# Mutations in a minibinder against a DnaA C-terminal domain-containing protein

Target sequence: MQYSGRWYDADPRVSLAVSCLEKASPLTQRRLARAIIKKAKAMDVNAKDHHIGFFRRWYDESRALSLAMEYFRVSPPLLQRAIAEYLIAKLVNK

Starting binder sequence: SAARRRARAAARADMRSLMRMIRAARILVRQGKLAPDDPLIRRLYQGKMEIRQYLKRAERAGEGSEEDEEVIEEFEREFLGQ

Structure prediction before any mutation:
Amino acid sequence: MQYSGRWYDADPRVSLAVSCLEKASPLTQRRLARAIIKKAKAMDVNAKDHHIGFFRRWYDESRALSLAMEYFRVSPPLLQRAIAEYLIAKLVNK
Amino acid sequence: SAARRRARAAARADMRSLMRMIRAARILVRQGKLAPDDPLIRRLYQGKMEIRQYLKRAERAGEGSEEDEEVIEEFEREFLGQ
Repeated sequence: MQYSGRWYDADPRVSLAVSCLEKASPLTQRRLARAIIKKAKAMDVNAKDHHIGFFRRWYDESRALSLAMEYFRVSPPLLQRAIAEYLIAKLVNK
Repeated sequence: SAARRRARAAARADMRSLMRMIRAARILVRQGKLAPDDPLIRRLYQGKMEIRQYLKRAERAGEGSEEDEEVIEEFEREFLGQ
């Protein structure tokens, strides 16, 4: 897939949450994207919206999702784990 | 010490986090959304085992083991360095 390792492969909890998010419906993805951004901003995480339209990642087709993944990526590890747990809790019964 | 108590509390919280994720993974397997042999499942159990090992050594170090103290200090340095 990618030439180098993916940022979410380092922690199995994060990797699982991202895998489940990828398989969710577009509506669910957008809802959770907004929640990710809100959670990260509440913890003073800053991310740039540098919409990478020429790189084909599964989340680049949605601006909200792309921005959410950037916030997720730059969050500190403990926050990443909290976001991953939140995502899994919301996705397990979908 | 206060630092050690804080590190053990964090390790116990992380253990609970891994247990919740393992439980979720089992549900996802039952739903056909995760392969039963997915490497992520093994990685989750490995993480749990590592924390369990740390907590066991921390208890024994309170009994005077110098070797266990060195292992615990290395783990705490890594864990608290997040």

The target is a chromosomal replication initiator DnaA C-terminal domain-containing protein from the Cyanobacteriota/Melainabacteria group; the sequence may represent one domain of it. The site is mostly helical, combining charged residues (Arg13, Arg81, Glu85) with nonpolar ones (Pro12, Leu16, Ile88, Val92) and the polar Ser15. The 82-residue binder meets it mainly through its first two helices and the loop between them.

All structures and outcomes here are computational predictions from a structural model, probable but not measured or verified. Every mutation is in the binder, and each step is made on and compared with the incumbent, the best design so far.

## Step 1: Tyr28 and His31

Helix 1 receives tyrosine in place of Leu28 and histidine in place of Gln31. Leu28 rests against target Leu16, Cys20 and Val92, while Gln31 hydrogen-bonds to the Val92 backbone.

The modelled interaction gets weaker, and the starting design stays. Tyr28 loses target Leu16, and His31 finds no steady partner. Binder Met21 and Ala25 pick up Leu16, but binder Ser17, Lys33 and Leu34 each lose a contact, suggesting an unfavorable shift in fit.

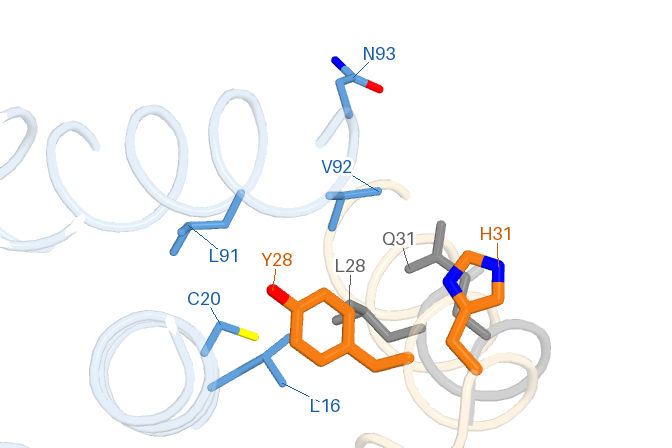
Tyrosine in place of Leu28 and histidine in place of Gln31 near target Leu16, Cys20 and Val92, with old side chains gray, new ones orange and target residues blue. The close-ups each come from a single predicted structure, whose polar contacts are dashed; the text counts only contacts that most of the models share.

## Step 2: His20 and Val31

This step puts histidine in place of Arg20, which forms a salt bridge with target Glu85, and valine in place of Gln31, which bonds to the target's Val92 backbone.

The pair is expected to reduce affinity greatly and is dropped. His20 merely touches Glu85, and Val31 makes no lasting contact. Histidine, shorter and mostly neutral, probably cannot replace arginine's charge, and valine's side chain cannot hydrogen-bond.

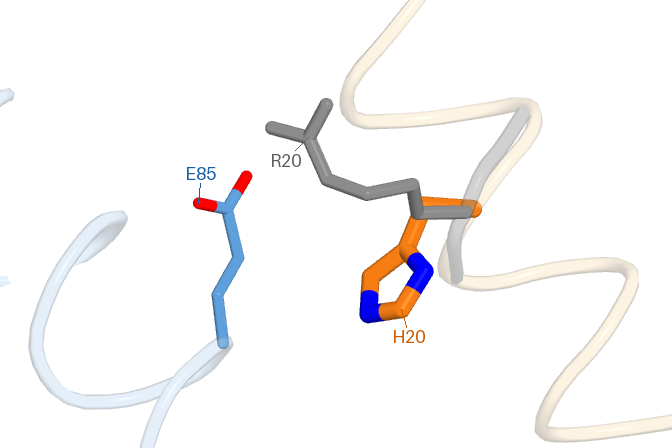
Histidine in place of Arg20, beside target Glu85.

## Step 3: Glu14 and Glu17

Helix 1 takes glutamate in place of both Asp14 and Ser17. Asp14 forms salt bridges with target Arg13 and Arg81, and Ser17 hydrogen-bonds to target Arg13 and Glu85.

Predicted binding is far weaker, so neither is kept. The variant cannot be placed reliably, leaving its contacts unknown. Longer side chains may disrupt this polar network, and Glu17 may repel target Glu85.

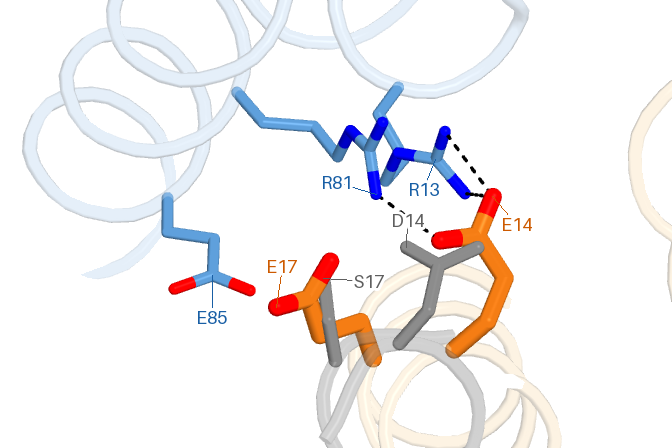
Glutamate in place of Asp14 and Ser17, with target Arg13, Arg81 and Glu85.

## Step 4: Tyr28 and Arg40

Tyrosine in place of Leu28 now accompanies arginine in place of Leu40. Leu28 contacts target Leu16, Cys20 and Val92; Leu40, on helix 2, lies against target Pro12, Ser15 and Leu16.

These mutations are expected to hurt, and the incumbent stands. Arg40 preserves the packing and adds hydrogen bonds to target Ser15 and Ser19, while Tyr28 again loses Leu16. The new bonds may not repay the cost of accommodating a ring and partly burying a charge.

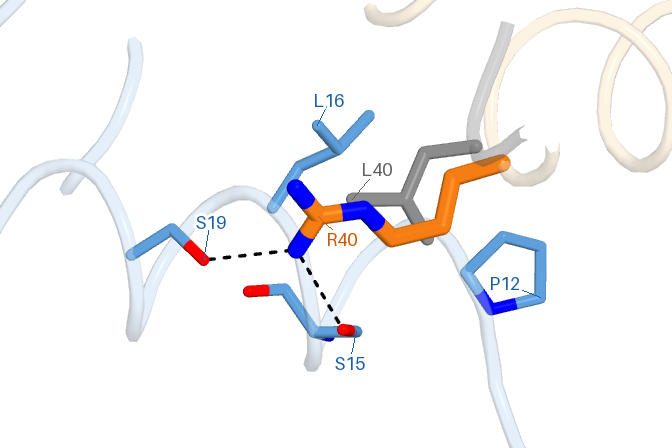
Arginine in place of Leu40, with target Pro12, Ser15, Leu16 and Ser19.

## Step 5: Tyr28 and Tyr44

The binder receives tyrosine in place of both Leu28 and Leu44. The former touches target Leu16, Cys20 and Val92, and the latter, on helix 2, touches target Pro12 and Arg13.

The modelled interaction gets much weaker, and the variant is discarded. No dependable bound arrangement emerges. Two bulky rings may crowd spaces that suit leucine.

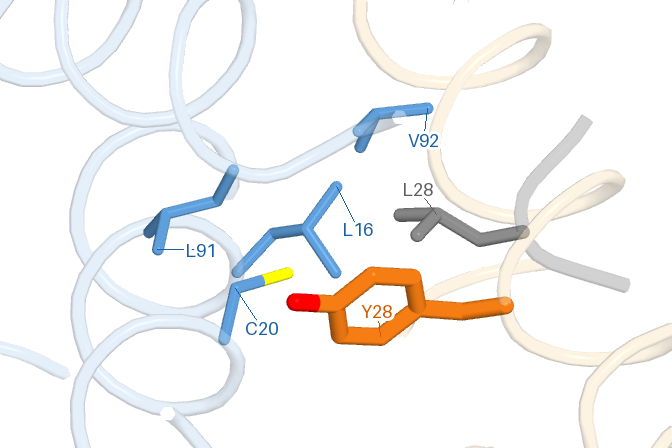
Tyrosine in place of Leu28, near target Leu16, Cys20 and Val92.

## Step 6: Asn40 and Phe54

Helix 2 takes asparagine in place of Leu40 and phenylalanine in place of Tyr54. Leu40 sits against target Pro12, Ser15 and Leu16, whereas Tyr54 has no consistent target contact.

Together they are expected to enhance affinity, and the variant becomes the incumbent. Asn40 hydrogen-bonds to target Ser15 while still touching Leu16; Phe54 stays off the interface. Binder Leu28 trades target Leu16 and Cys20 for Ile88, and binder Lys33 exchanges a bond with target Lys23 for one with the Leu91 backbone. A short amide plausibly suits the serine hydroxyl, although neither mutation is tested alone.

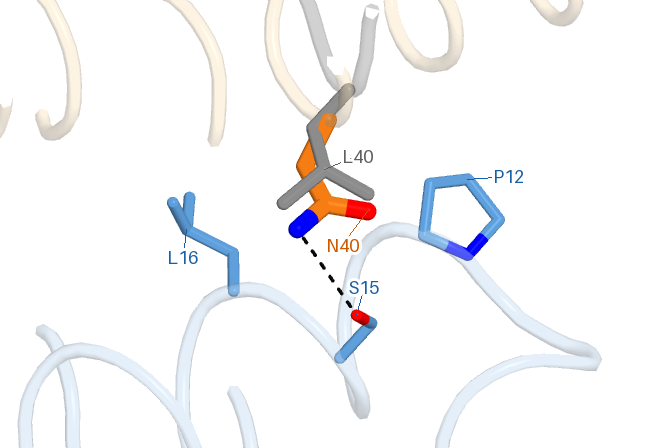
Asparagine in place of Leu40, with target Pro12, Ser15 and Leu16.

## Step 7: Lys21 and Tyr24

The mutations are lysine in place of Met21 and tyrosine in place of Ala24, both on helix 1. Met21 nestles among target Arg13, Glu85 and Ile88, while Ala24 only grazes target Ile88 and Val92.

A large loss of affinity is predicted, and both are dropped. The variant's position on the target is uncertain. Lysine may bring positive charge too near Arg13, and tyrosine may overfill the space around alanine.

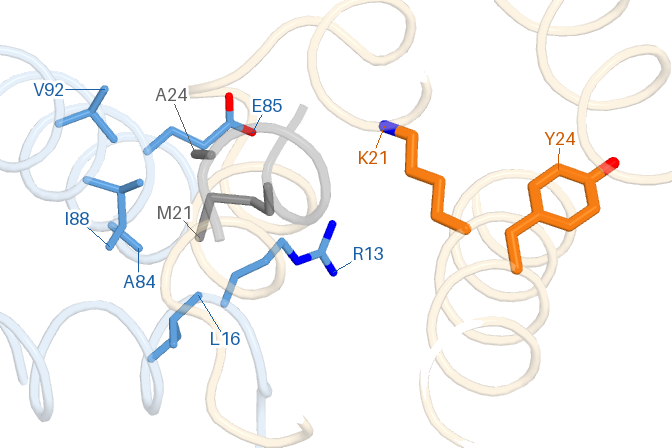
Lysine in place of Met21 and tyrosine in place of Ala24, overlaid on the incumbent's pose near target Arg13, Glu85, Ile88 and Val92.

## Step 8: Trp14 and Met39

This step combines tryptophan in place of Asp14, the salt-bridge partner of target Arg13 and Arg81, with methionine in place of Pro39, a helix 2 residue without steady target contact.

The modelled interaction weakens, leaving the incumbent unchanged. Trp14 lies against both arginines, and Met39 does not engage the target. Aromatic packing seems a poor substitute for a complementary negative charge.

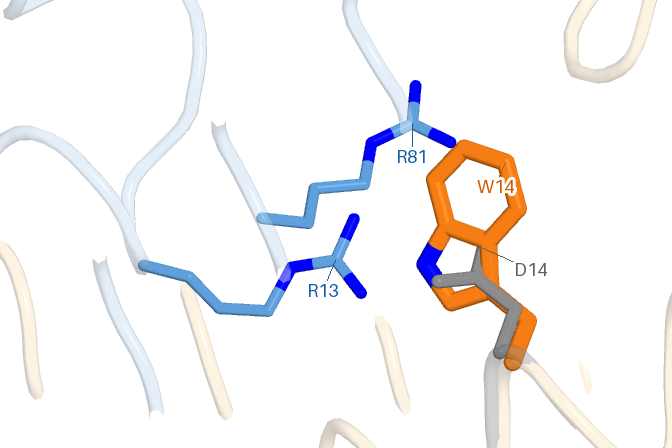
Tryptophan in place of Asp14, beside target Arg13 and Arg81.

## Step 9: Ile25 and Tyr43

Isoleucine in place of Ala25 comes with tyrosine in place of Arg43. Ala25, on helix 1, brushes target Leu16. Arg43, on helix 2, hydrogen-bonds to the backbone of target Asp9 and Ala10 and touches Pro12.

Predicted affinity is about the same, so the incumbent is retained. Tyr43 keeps only Pro12, and binder Ser17 and Gln31 each lose a hydrogen bond. However, Ile25 contacts target Leu16 and Ile88, and binder Leu34, Asp38 and Ile41 gain packing, which may offset the lost bonds.

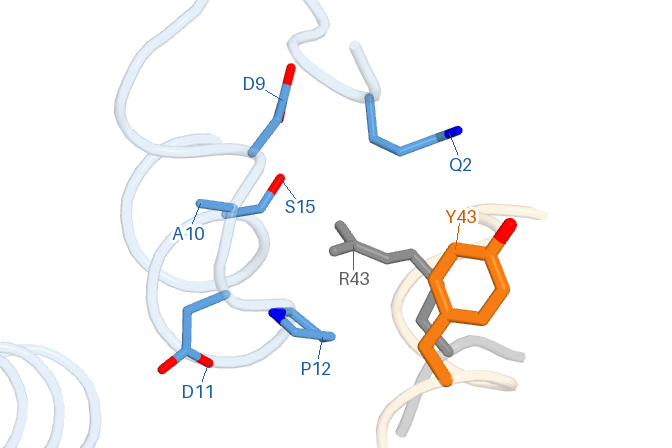
Tyrosine in place of Arg43, near target Asp9, Ala10 and Pro12.

## Step 10: Leu40 and Ile43

Helix 2 receives leucine in place of Asn40 and isoleucine in place of Arg43. The old residues hydrogen-bond to target Ser15 and to the backbone of target Asp9 and Ala10, respectively.

This combination is expected to hurt badly and is set aside. Leu40 covers target Pro12, Ser15 and Leu16, and Ile43 touches Pro12. Losing both polar anchors, without the extra packing of step 9, is the likely cause.

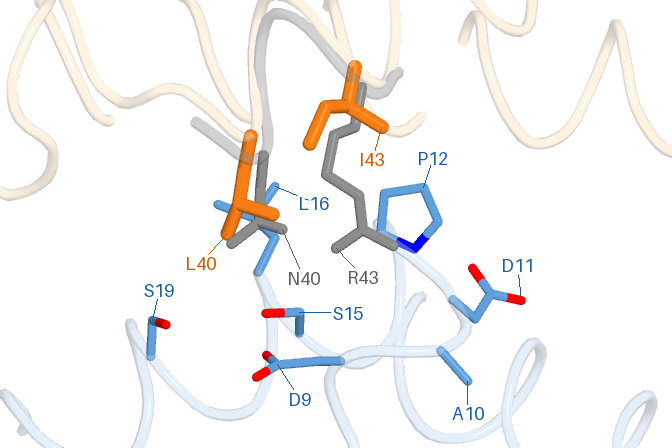
Leucine in place of Asn40 and isoleucine in place of Arg43, with target Asp9, Ala10, Pro12 and Ser15.

## Step 11: Phe17 and Phe21

Helix 1 takes phenylalanine in place of both Ser17 and Met21. Ser17 hydrogen-bonds to target Arg13 and Glu85; Met21 packs against those residues and target Ile88.

Modelled binding becomes far weaker, and the incumbent holds. Phe17 only contacts Glu85, Phe21 keeps methionine's partners and adds target Ala84, and binder Asp14 loses its salt bridge with target Arg81. The rings probably disturb the polar network more than they improve packing.

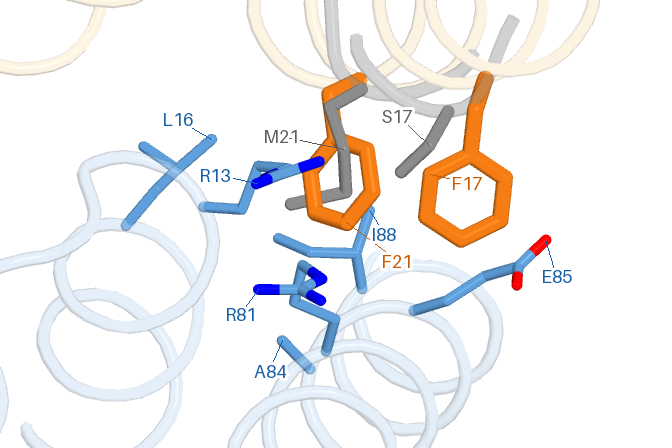
Phenylalanine in place of Ser17 and Met21, with target Arg13, Arg81, Ala84, Glu85 and Ile88.

## Step 12: Asp40 and Glu43

Here the binder has aspartate in place of Asn40, which bonds to target Ser15, and glutamate in place of Arg43, which bonds to the target backbone at Asp9 and Ala10.

Affinity is expected to fall sharply, and neither mutation is carried forward. The model offers no trustworthy placement. Carboxylates cannot donate hydrogen bonds as the old side chains can, and target Asp9 may repel them.

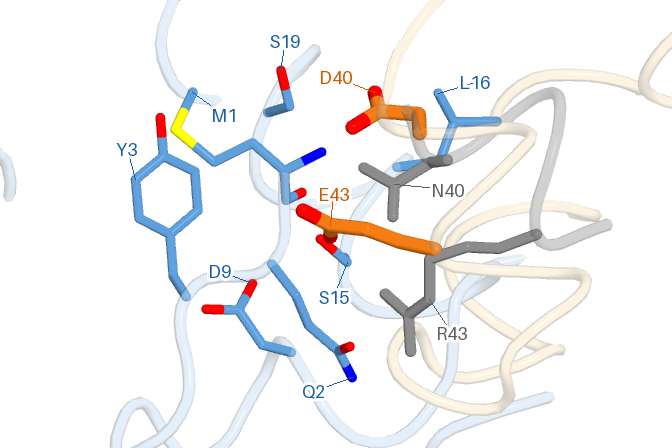
Aspartate in place of Asn40 and glutamate in place of Arg43, overlaid on the incumbent's pose near target Asp9, Ser15 and Leu16.

## Step 13: Arg3 and Leu45

Arginine in place of Ala3, on helix 1, is paired with leucine in place of Tyr45, on helix 2. Neither original residue consistently touches the target.

The modelled interaction is essentially unchanged, and the incumbent remains. The replacements also lack steady contacts, which probably explains the indifference.

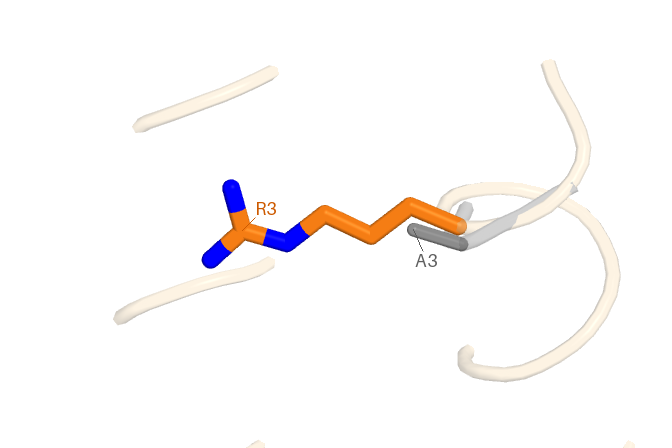
Arginine in place of Ala3, with no target residue near enough to draw.

## Step 14: Glu38 and Ile44

This step puts glutamate in place of Asp38 and isoleucine in place of Leu44. Asp38, in the loop, skims target Leu16 and Ser19, while Leu44 rests on target Pro12 and Arg13.

The pair is expected to reduce affinity and is not kept. Glu38 packs against Leu16, and binder Ala24 and Leu34 gain contacts, but Ile44 loses Arg13. Isoleucine branches closer to the backbone and may lack the shape to reach it.

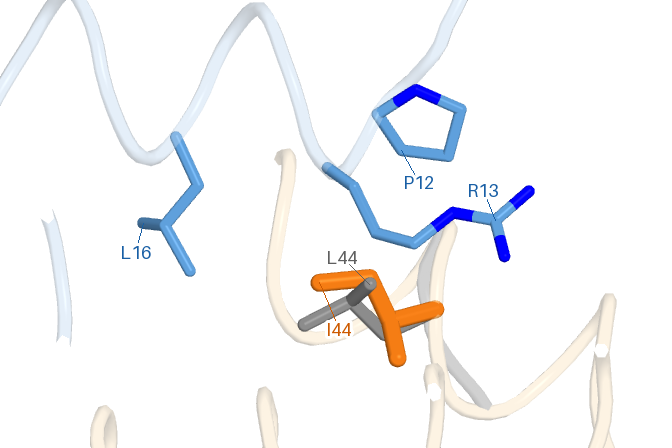
Isoleucine in place of Leu44, with target Pro12, Arg13 and Leu16.

## Step 15: Ala17 and Gln40

The binder takes alanine in place of Ser17, which hydrogen-bonds to target Arg13 and Glu85, and glutamine in place of Asn40, which hydrogen-bonds to target Ser15.

A much weaker modelled interaction leaves the incumbent standing. Ala17 scarcely reaches serine's partners, and Gln40 touches target Ser15 and Leu16 without a hydrogen bond. The missing hydroxyl, the longer amide side chain, or both may be responsible.

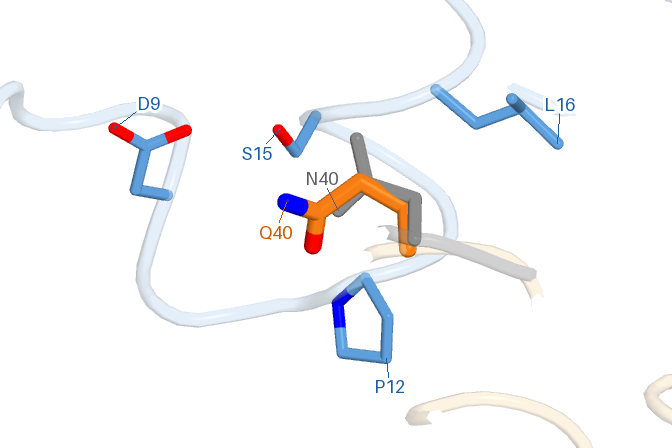
Glutamine in place of Asn40, near target Pro12, Ser15 and Leu16.

## Step 16: Phe22 and Met48

Phenylalanine in place of Ile22, on helix 1, joins methionine in place of Lys48, on helix 2. Neither old residue has a stable target contact.

The modelled interaction gets stronger, and this variant becomes the incumbent. Neither new residue engages the target, so the contacts do not explain the gain. Better packing within the binder is one possibility.

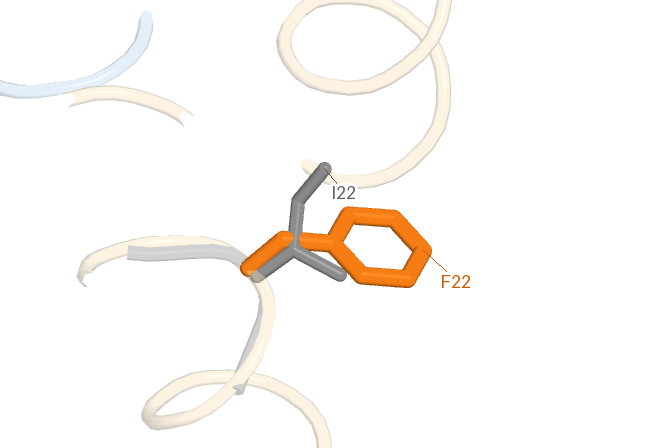
Phenylalanine in place of Ile22, with no target residue within drawing range.

## The resulting design and the target's preferences

Best design overall: SAARRRARAAARADMRSLMRMFRAARILVRQGKLAPDDPNIRRLYQGMMEIRQFLKRAERAGEGSEEDEEVIEEFEREFLGQ

It carries Asn40 and Phe54 from step 6 and Phe22 and Met48 from step 16. Its interface is confidently modelled, and its predicted binding is far stronger than that of the starting design.

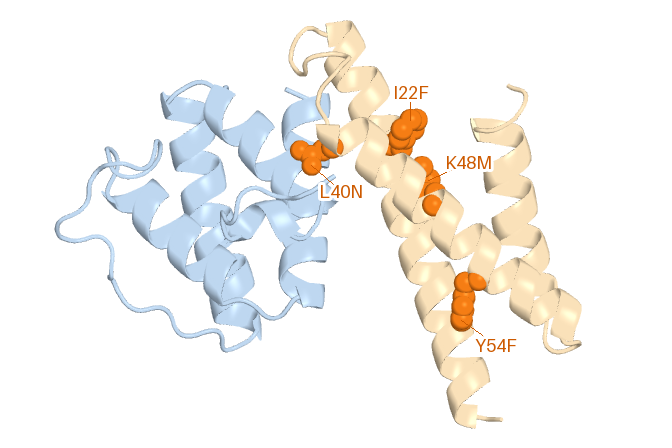
The final complex, with the target pale blue, the binder pale orange and side chains that differ from the start as orange spheres.

Because mutations come in pairs, preferences at single positions are inferences. On binder helix 1, the predictions favor a close polar match to target Arg13, Arg81 and Glu85: a short acid at 14, a small hydroxyl at 17 and arginine at 20. Beside these, they favor flexible or aliphatic side chains, with binder Leu18 on target Arg13 and binder Met21, Ile27 and Leu28 covering target Ile88 and Val92. Binder Gln31 and Lys33 supply hydrogen bonds to the nearby target backbone.

On helix 2, the predictions favor asparagine at 40 for target Ser15 and leucine at 44 for target Pro12 and Arg13. Binder Arg43 holds the target backbone, although tyrosine is tolerated there alongside Ile25.

The model disfavors variants with aromatic rings at binder positions 14, 17, 21, 24, 28 or 44, new acids at 17, 40 or 43, or lysine at 21. It also argues against giving up hydrogen bonds or salt bridges without compensating packing.